# How one designed minibinder was changed, round by round, against a chelation-domain protein

The surface this binder covers is made of an exposed strand, the loop that follows it, and a second loop far along the chain, rich in glycine and small residues. Arginines are scattered around all three. The target is a heavy-metal chelation domain-containing protein from Propionimicrobium, and the binder is a 67-residue minibinder: three helices followed by a short strand. Everything here was computed, not measured: structures were predicted, and each change was judged by how good the modelled interface looked.

Target sequence: MNRWYLYDELIAGIATDETVREYSVGPSWTYVRTESSIGLAMTQDRPTRPGVCEKSDLVGMPLGEAAELVKSWHSREAAFGMAAINAFYNSPAQSQEIAVGSRVETVADVDSFELYRPELAGKKVAVIGRFPGIEERLDNCELAVIERRPRRGDYPDSACEYLLPEADYVFATGSTFVNRTATRLLELGRNAKFVFVGPSTPLASCLFGHGVFGLCGFVSTDPKSTQLSMRGVGAAKRFGEATMINLRRKK

Starting binder, the first reference: SDLEKVKKYQEQLKKELEKEDKDKEKIEKLQEKIGKIVEDNEELQKYHTDFLRNLPTDQYEIRSADD

Backbone model:
Amino acid sequence: MNRWYLYDELIAGIATDETVREYSVGPSWTYVRTESSIGLAMTQDRPTRPGVCEKSDLVGMPLGEAAELVKSWHSREAAFGMAAINAFYNSPAQSQEIAVGSRVETVADVDSFELYRPELAGKKVAVIGRFPGIEERLDNCELAVIERRPRRGDYPDSACEYLLPEADYVFATGSTFVNRTATRLLELGRNAKFVFVGPSTPLASCLFGHGVFGLCGFVSTDPKSTQLSMRGVGAAKRFGEATMINLRRKK
Amino acid sequence: SDLEKVKKYQEQLKKELEKEDKDKEKIEKLQEKIGKIVEDNEELQKYHTDFLRNLPTDQYEIRSADD
Repeated sequence: MNRWYLYDELIAGIATDETVREYSVGPSWTYVRTESSIGLAMTQDRPTRPGVCEKSDLVGMPLGEAAELVKSWHSREAAFGMAAINAFYNSPAQSQEIAVGSRVETVADVDSFELYRPELAGKKVAVIGRFPGIEERLDNCELAVIERRPRRGDYPDSACEYLLPEADYVFATGSTFVNRTATRLLELGRNAKFVFVGPSTPLASCLFGHGVFGLCGFVSTDPKSTQLSMRGVGAAKRFGEATMINLRRKK
Repeated sequence: SDLEKVKKYQEQLKKELEKEDKDKEKIEKLQEKIGKIVEDNEELQKYHTDFLRNLPTDQYEIRSADD
């Protein structure tokens, strides 16, 4: 069984001639900017494995080639690769194309947890990763917060094997795509409405064929403004000129 | 001055980036403080961007087609 099947499908869908124009690996966020777009991925912990890319400067790399680095066990290369994937799928053109002619609806400019809250009442809800104020925001359901570095009240990540099969809803940080836990988590939560949330989330229609109920990702409408924000040189608006896009199954 | 404030925050940022156990929340707050100072000043934005480019690449890396 090829455990890379989600990533193979994501990478295969990148049909563009664009190349990496600029990239950055910061302490919290990694970005890849092309001529038309910018993609984000949460920077992972310090790498413990050697890199697989021989080049010291990745500028000029075809975007599809850059995306393949998401498979690297060098954590900086993996984040770069995921940012490259998101530079393709999380463009205004690509994200809007998904909404047209599919069984997926788009809800823009609304917090994902606000959007889902009415249907969570009384449900078993697992949240993978810590989101600000999540206990107060989801106070109408049976909530379990699962963290890799748990704090008081959190479940450890091993709880996913036990809690996700029983959950009605799963909300997972998009950074699970960067660290490659997304595939297993989605399989564990196959009986739940599974939603990925955050700027690392690819807005890719192929994911709806793998049991995804919803995707909440970041789409920049001015890549240069987002670039400045990520460098910490334009902090008027977090992530610059951008919007949160929720894609979810119609019913 | 705004430049002196930026230099002070840059030193704090560099110090935190050198640690094994980095406080990511502190780093983000420092970047936010710098961002607010430089927001409407292209010269200071370039100054801070150059600072980031001169950090060791295992701490912060920026590469651009314009370099």

In the starting model, binder residues 61 to 65 paired with the target strand from Arg21 to Val25. Binder Tyr60 covered target Gly26 and Pro27, and the second and third helices lay near target residues 231 to 236. Each round made its substitutions on the reference, meaning the best design so far.

1. The first round made two substitutions in the binder, Gly35 to Tyr and Thr57 to Asp. Predicted binding was weaker, so the reference stayed. Gly35, on the second helix, had shared a backbone-to-backbone hydrogen bond with target Gly232. Tyr35 lost it, though its ring packed against target Gly232, Val233 and Gly234. In the loop before the strand, Thr57 had made a backbone hydrogen bond to target Arg76, and Asp57 hardly met that residue. A bulky side chain probably suits the glycine's place poorly, but the two changes were not separated.

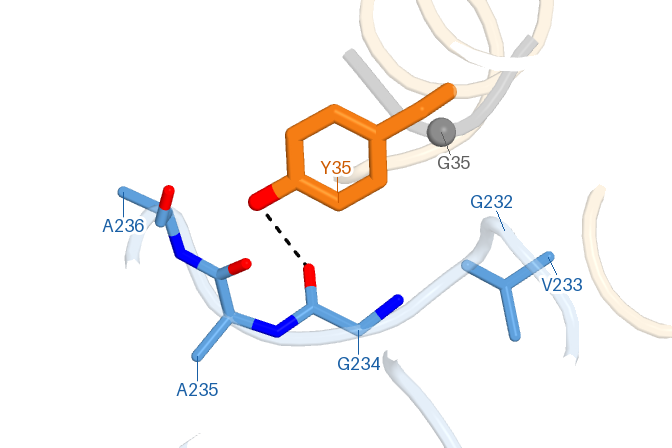
Close-up of Gly35 to Tyr beside target Gly232, Val233 and Gly234, with the old side chain gray, the new one orange and the target's residues blue. Dashes in these pictures mark polar contacts in a single prediction; a bond that most other predictions lack is treated as absent in the text.

2. Next came His48 to Gln, on the third helix, and Tyr60 to Glu, in the loop leading to the strand. The calculation strongly disfavored the pair, and the reference was kept. His48 had packed on target Val233; Tyr60 had covered target Gly26 and Pro27 and hydrogen-bonded to the backbone of Met230. The variant could not be placed reliably, so its new contacts are unknown. A charged Glu is likely a poor stand-in for an aromatic ring over Gly26 and Pro27.

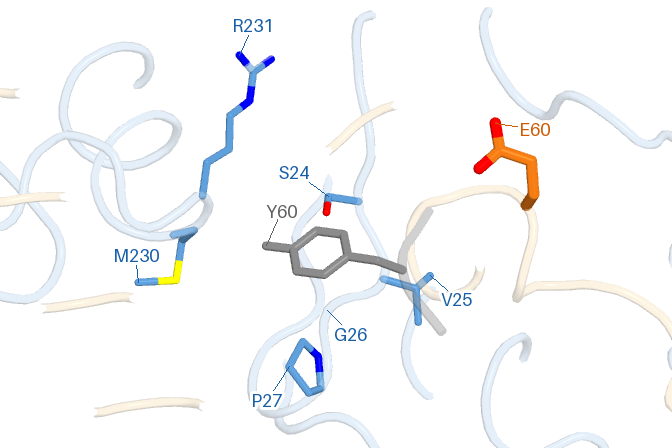
Close-up of Tyr60 to Glu, laid onto the earlier design's pose, near target Gly26, Pro27 and Met230.

3. This round combined Gln31 to Leu, on the second helix, with Ile62 to Phe, on the strand. The outcome was predicted to be neutral, and the reference did not change. Leu31 made only slight contact with target Arg231 and Gly232, much as Gln31 had. Phe62 kept Ile62's packing on target Arg231 and added Glu22, while the backbone hydrogen bond from binder Thr57 to target Arg76 disappeared. The larger nonpolar side chain was evidently tolerated at 62, at least in this company.

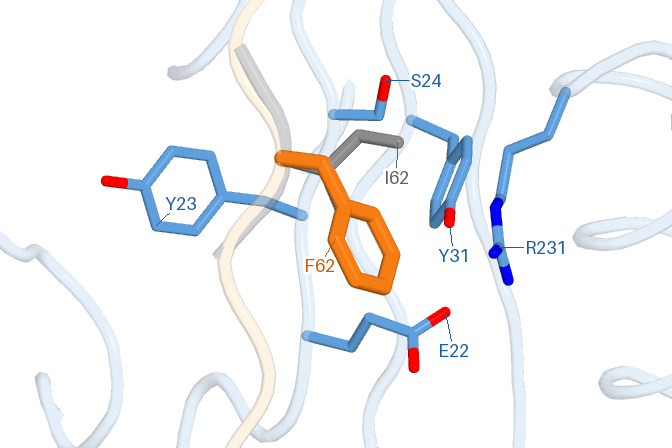
Close-up of Ile62 to Phe near target Glu22 and Arg231.

4. Lys22 to Phe, in the loop between the first two helices, was paired with His48 to Val. The calculation again saw no real difference, so the reference stood. Lys22 had sat near target Arg46, positive facing positive; Phe22 packed on target Pro27 instead. Val48 still packed on target Val233, as His48 had. Elsewhere binder Asp58 gained a salt bridge with target Arg46, and Thr57 lost its backbone bond to Arg76. Relieving the like charges brought no visible net benefit.

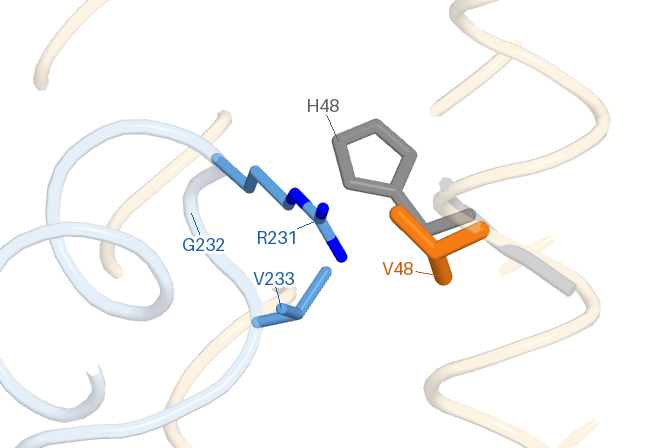
Close-up of His48 to Val near target Arg231, Gly232 and Val233.

5. Three substitutions arrived together: Glu20 to Trp, Val38 to Leu and Thr49 to Gln. Predicted binding weakened, and the reference was retained. Trp20, in the first loop, packed on target Arg46, which Glu20 had scarcely reached. Leu38 held the same contact with target Val233 as Val38. On the third helix, Gln49 lost Thr49's packing on target Arg231. The backbone bonds from binder Gly35 to Gly232 and from Asp58 to Arg76 also went. Which substitution did the harm cannot be told.

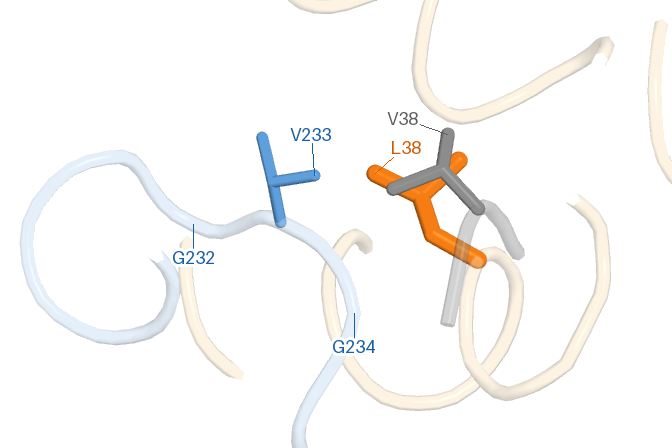
Close-up of Val38 to Leu near target Gly232, Val233 and Gly234.

6. The strand took three substitutions at once: Glu61 to Ser, Ile62 to Val and Ser64 to His. The set was predicted to be highly deleterious, and the reference was unchanged. Glu61 had hydrogen-bonded to target Tyr23 and formed a salt bridge with Arg76. Ile62 had packed on target Arg231, and Ser64 had hydrogen-bonded to target Glu22. No dependable pose emerged for the variant. Ser61 is too short and uncharged to replace Glu61's salt bridge, a plausible part of the loss.

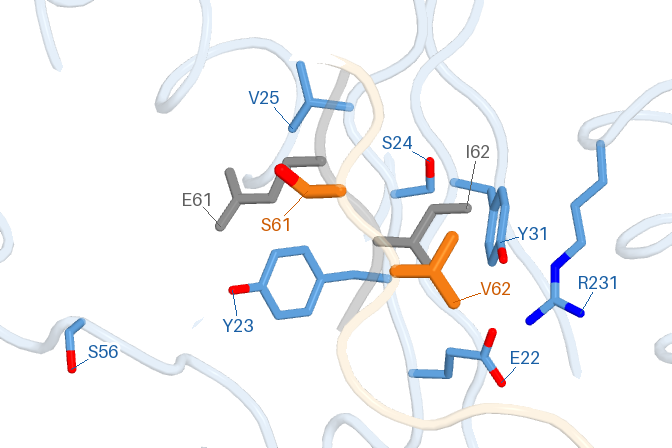
Close-up of Glu61 to Ser and Ile62 to Val near target Tyr23, Val25 and Arg231.

7. Gln31 to Met and Tyr60 to Trp were tested as a pair. The calculation favored them, and this design became the new reference. Met31 packed on target Gly232, where Gln31 had made only light contact. Trp60 kept the cover over target Gly26 and Pro27, reached Arg231 as well, and exchanged Tyr60's bond to the Met230 backbone for a hydrogen bond to Ser24. Some contacts by binder His48, Glu61 and Ile62 were lost. The broader aromatic surface of Trp60 may help, though Met31 shares any credit.

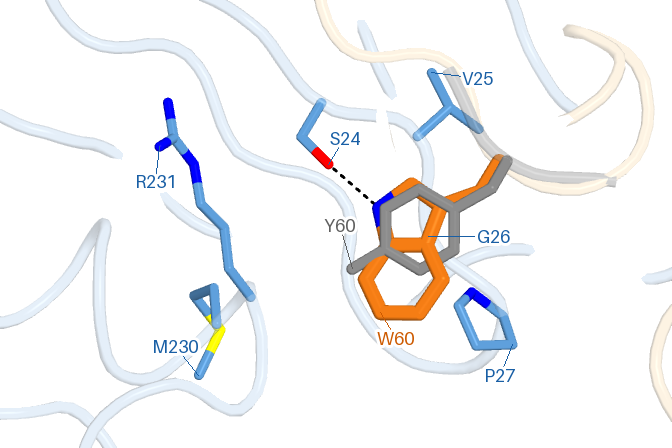
Close-up of Tyr60 to Trp near target Ser24, Gly26, Pro27 and Arg231.

8. On the new reference, Ile62 to Asp was joined by Ala65 to Tyr, at the end of the strand. This was predicted to be strongly deleterious, so the reference remained. Ile62 now touched the target only lightly, while Ala65 packed on target Arg21 and shared a backbone-to-backbone hydrogen bond with it. The altered complex could not be modelled with confidence. Asp62 would bring negative charge near target Glu22, which probably hurts; the bulk of Tyr65 is an equally open suspect.

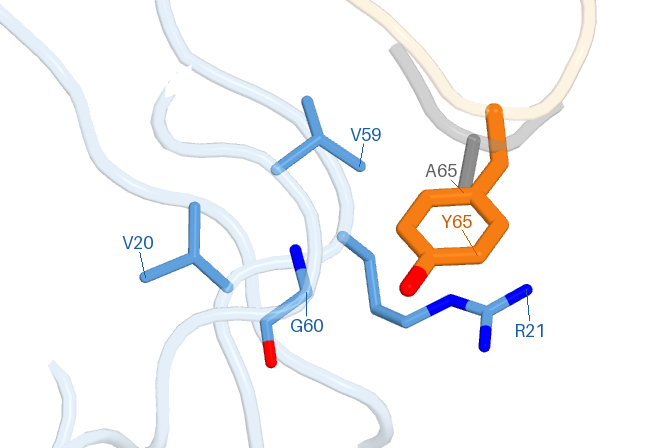
Close-up of Ala65 to Tyr near target Arg21 and Val59.

9. Here the substitutions were Gly35 to Val, Glu39 to Tyr and Ala65 to Ser. Predicted binding was weaker, and the reference held. Val35 packed on target Gly232 and Val233, more contact than Gly35 had made. Tyr39, further along the second helix, lost Glu39's packing on target Gly234. Ser65 kept the backbone pairing with target Arg21 and added a side-chain hydrogen bond to that residue's backbone. The contacts do not explain the drop: local gains at 35 and 65 failed to improve the whole.

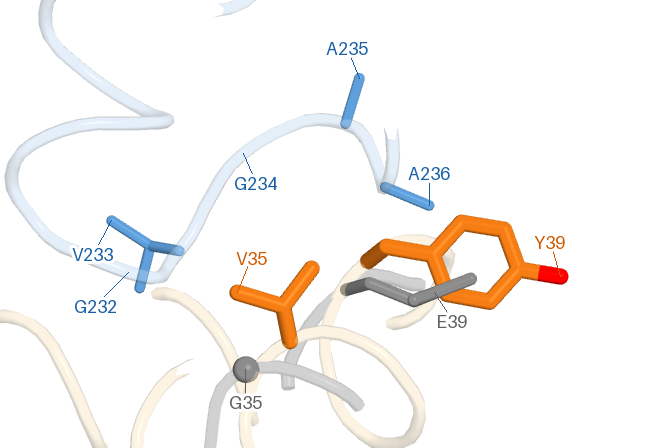
Close-up of Gly35 to Val and Glu39 to Tyr near target Gly232, Val233 and Gly234.

10. Ile62 to Gln and Arg63 to Phe changed two neighbors on the strand. The calculation disfavored them by a wide margin, and the reference carried on. Arg63 had packed on target Tyr23 and Asp57 while its backbone paired with Tyr23. With no trustworthy pose for the variant, its replacement contacts are unknown. Phe63 gives up a positive charge beside the negative Asp57, a likely cost, but Gln62 changed at the same time.

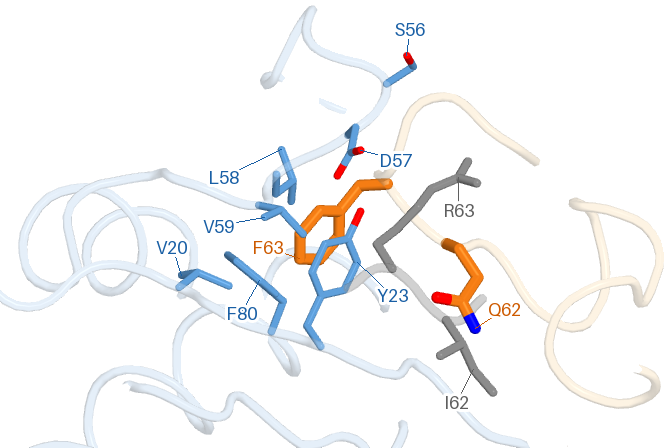
Close-up of Arg63 to Phe and Ile62 to Gln, laid onto the earlier design's pose, near target Tyr23 and Asp57.

11. Glu61 to Val was combined with Arg63 to His. Predicted binding became far weaker, and the reference was kept. This time the variant's contacts could be read. Val61 preserved the backbone pairing with target Val25, packed on that residue and gained a backbone bond to Ser24, but it lost Glu61's hydrogen bond to Tyr23. His63 retained Arg63's listed contacts with Tyr23 and Asp57. Losing a polar partner for Tyr23 is the likeliest visible cause.

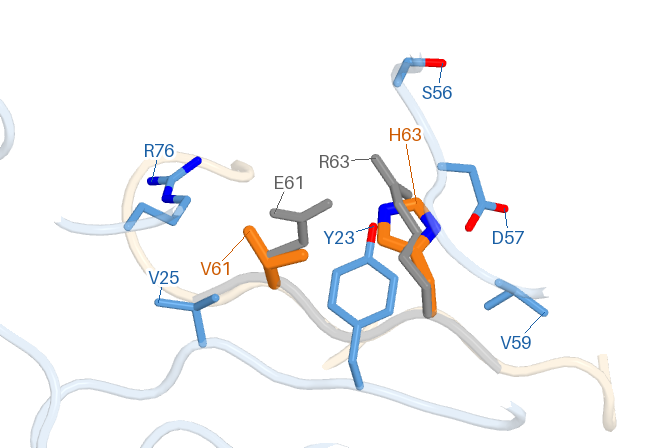
Close-up of Arg63 to His and Glu61 to Val near target Tyr23, Val25 and Asp57.

12. Three substitutions followed: Met31 to Gln, Tyr47 to Leu and Glu61 to Tyr. They were predicted to be strongly deleterious together, leaving the reference in place. Gln31 gave up Met31's packing on target Gly232. Position 47, on the third helix, had no steady target contact before or after. Tyr61 packed on target Tyr23 and Val25 but no longer hydrogen-bonded to Tyr23. Ile62 even gained packing on Glu22 and Arg231, so added contact alone did not rescue the design.

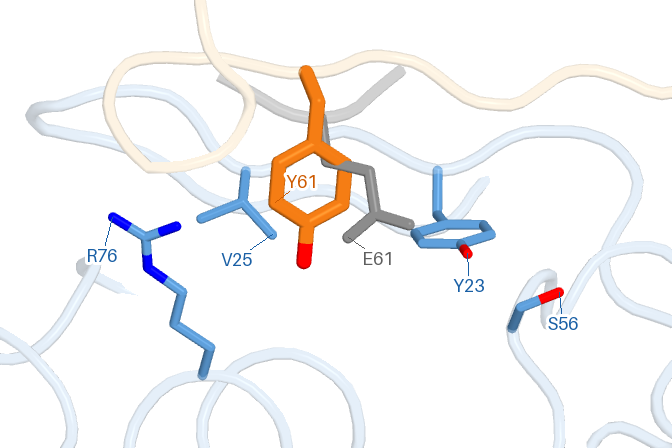
Close-up of Glu61 to Tyr near target Tyr23, Val25 and Arg76.

13. His48 to Gln returned, now with Trp60 to Glu. The pair was again heavily disfavored by the calculation, and the reference was not replaced. Before the change, His48 only grazed target Arg231 and Val233, whereas Trp60 packed on Gly26, Pro27 and Arg231 and hydrogen-bonded to Ser24. The variant had no reliable pose. Losing the aromatic surface at 60 is the more likely problem, since His48 had little contact to lose.

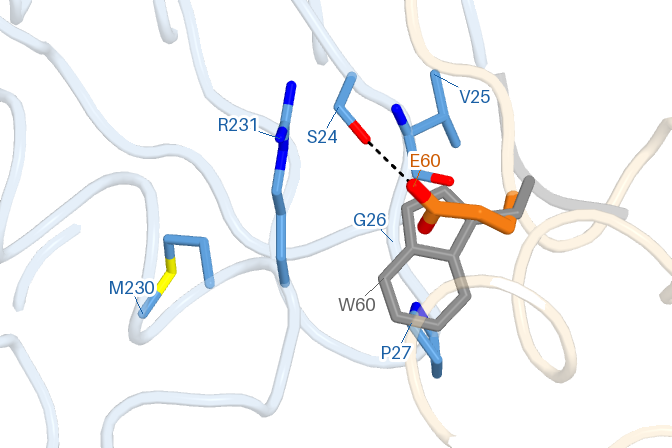
Close-up of Trp60 to Glu near target Ser24, Gly26, Pro27 and Arg231.

14. Glu28 to Asp, on the second helix, accompanied Trp60 to Tyr. Predicted binding fell sharply, and the reference survived. Asp28 kept the hydrogen bond to target Ser28 and added one to Trp29 and a salt bridge with Arg238. Tyr60 still covered Gly26 and Pro27 but lost Trp60's contacts with Ser24 and Arg231. Binder Glu61 also lost its side-chain bond to Tyr23, and Leu52 its packing on Arg231. Those losses fit the direction of the result, if not clearly its size.

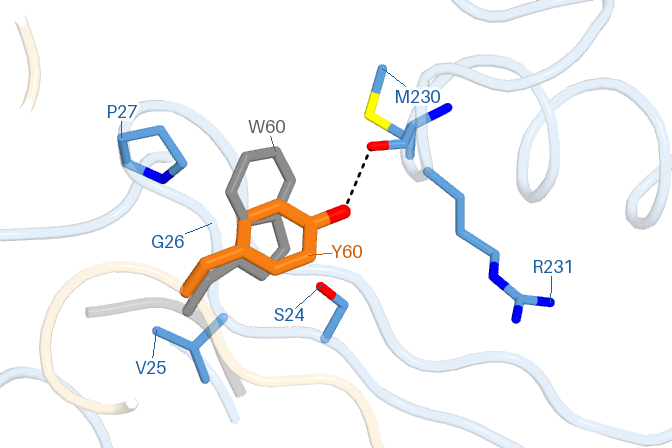
Close-up of Trp60 to Tyr near target Ser24, Gly26, Pro27 and Arg231.

15. Two nonpolar residues were exchanged for close relatives: Leu52 to Ile, on the third helix, and Ile62 to Leu, on the strand. The pair was predicted to be beneficial and became the new reference. Ile52 packed on target Arg231 just as Leu52 had. Leu62 packed on target Glu22, where Ile62 had made only passing contact. The better-placed nonpolar side chain at 62 may contribute, but the round does not isolate it.

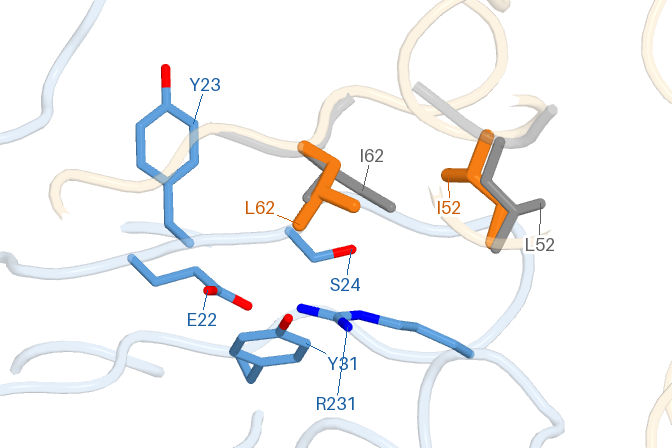
Close-up of Ile62 to Leu and Leu52 to Ile near target Glu22 and Arg231.

16. Glu16 to Ala, Glu32 to Met and Gln59 to Ala were made together. The calculation favored the trio, which replaced the reference. Ala16, on the first helix, had no steady target contact, nor had Glu16. Met32, on the second helix, packed on target Ala235, which Glu32 had not done. Ala59, in the loop, touched Val25 lightly and lost Gln59's faint contact with Arg76. Several contacts elsewhere vanished, including a salt bridge from binder Asp66 to Lys224. Met32's nonpolar contact is the clearest gain, but not a proven cause.

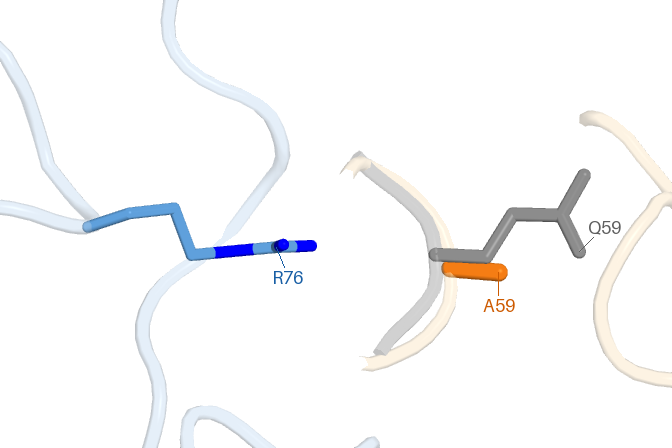
Close-up of Gln59 to Ala near target Arg76.

That last reference was the best design overall, with predicted binding far stronger than the starting binder's and a confidently modelled interface.

Final binder: SDLEKVKKYQEQLKKALEKEDKDKEKIEKLMMKIGKIVEDNEELQKYHTDFIRNLPTDAWELRSADD

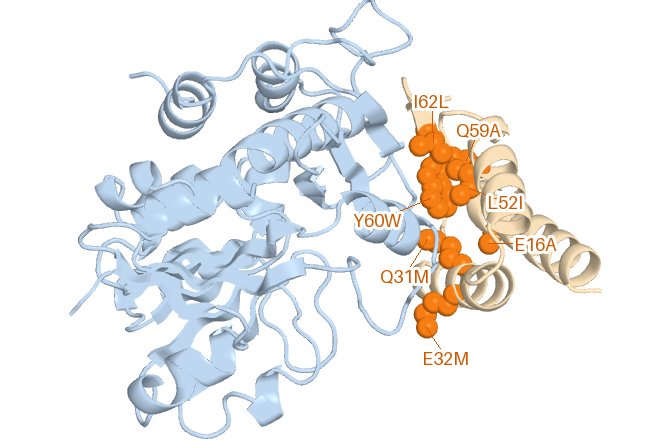
The whole final complex, with the target pale blue, the binder pale orange and the side chains that differ from the start shown as orange spheres.

What does this target want from a binder? The predictions favor a strand that pairs with target residues 21 to 25, led by a large aromatic at binder position 60 to cover Gly26 and Pro27. Trp60 looked best, although its gain came alongside Met31. Glu in its place went with a severe loss both times, always together with Gln48.

At 61, the predictions favor keeping Glu, which hydrogen-bonds to target Tyr23; Ser, Val and Tyr all appeared in strongly disfavored sets. Position 62 appears to want a nonpolar side chain, with Leu in the best design and Phe tolerated. Asp and Gln fared badly there, and so did Val, though each had company. Arg63, Ser64 and the small Ala65 are safest left alone, since no set that changed them helped.

On the helices, nonpolar side chains at 31, 32 and 52 suit the surface around target Arg231, Gly232 and Ala235. Gly35 is best kept small: both larger replacements came in weaker designs. Acidic residues can serve the target's arginines, as Asp66 does with Arg21 and Arg33 in the final model, but Asp57 shows that charge near an arginine is no guarantee. Above all, a new contact should not be bought with the strand's pairing or the hydrogen bond to Tyr23.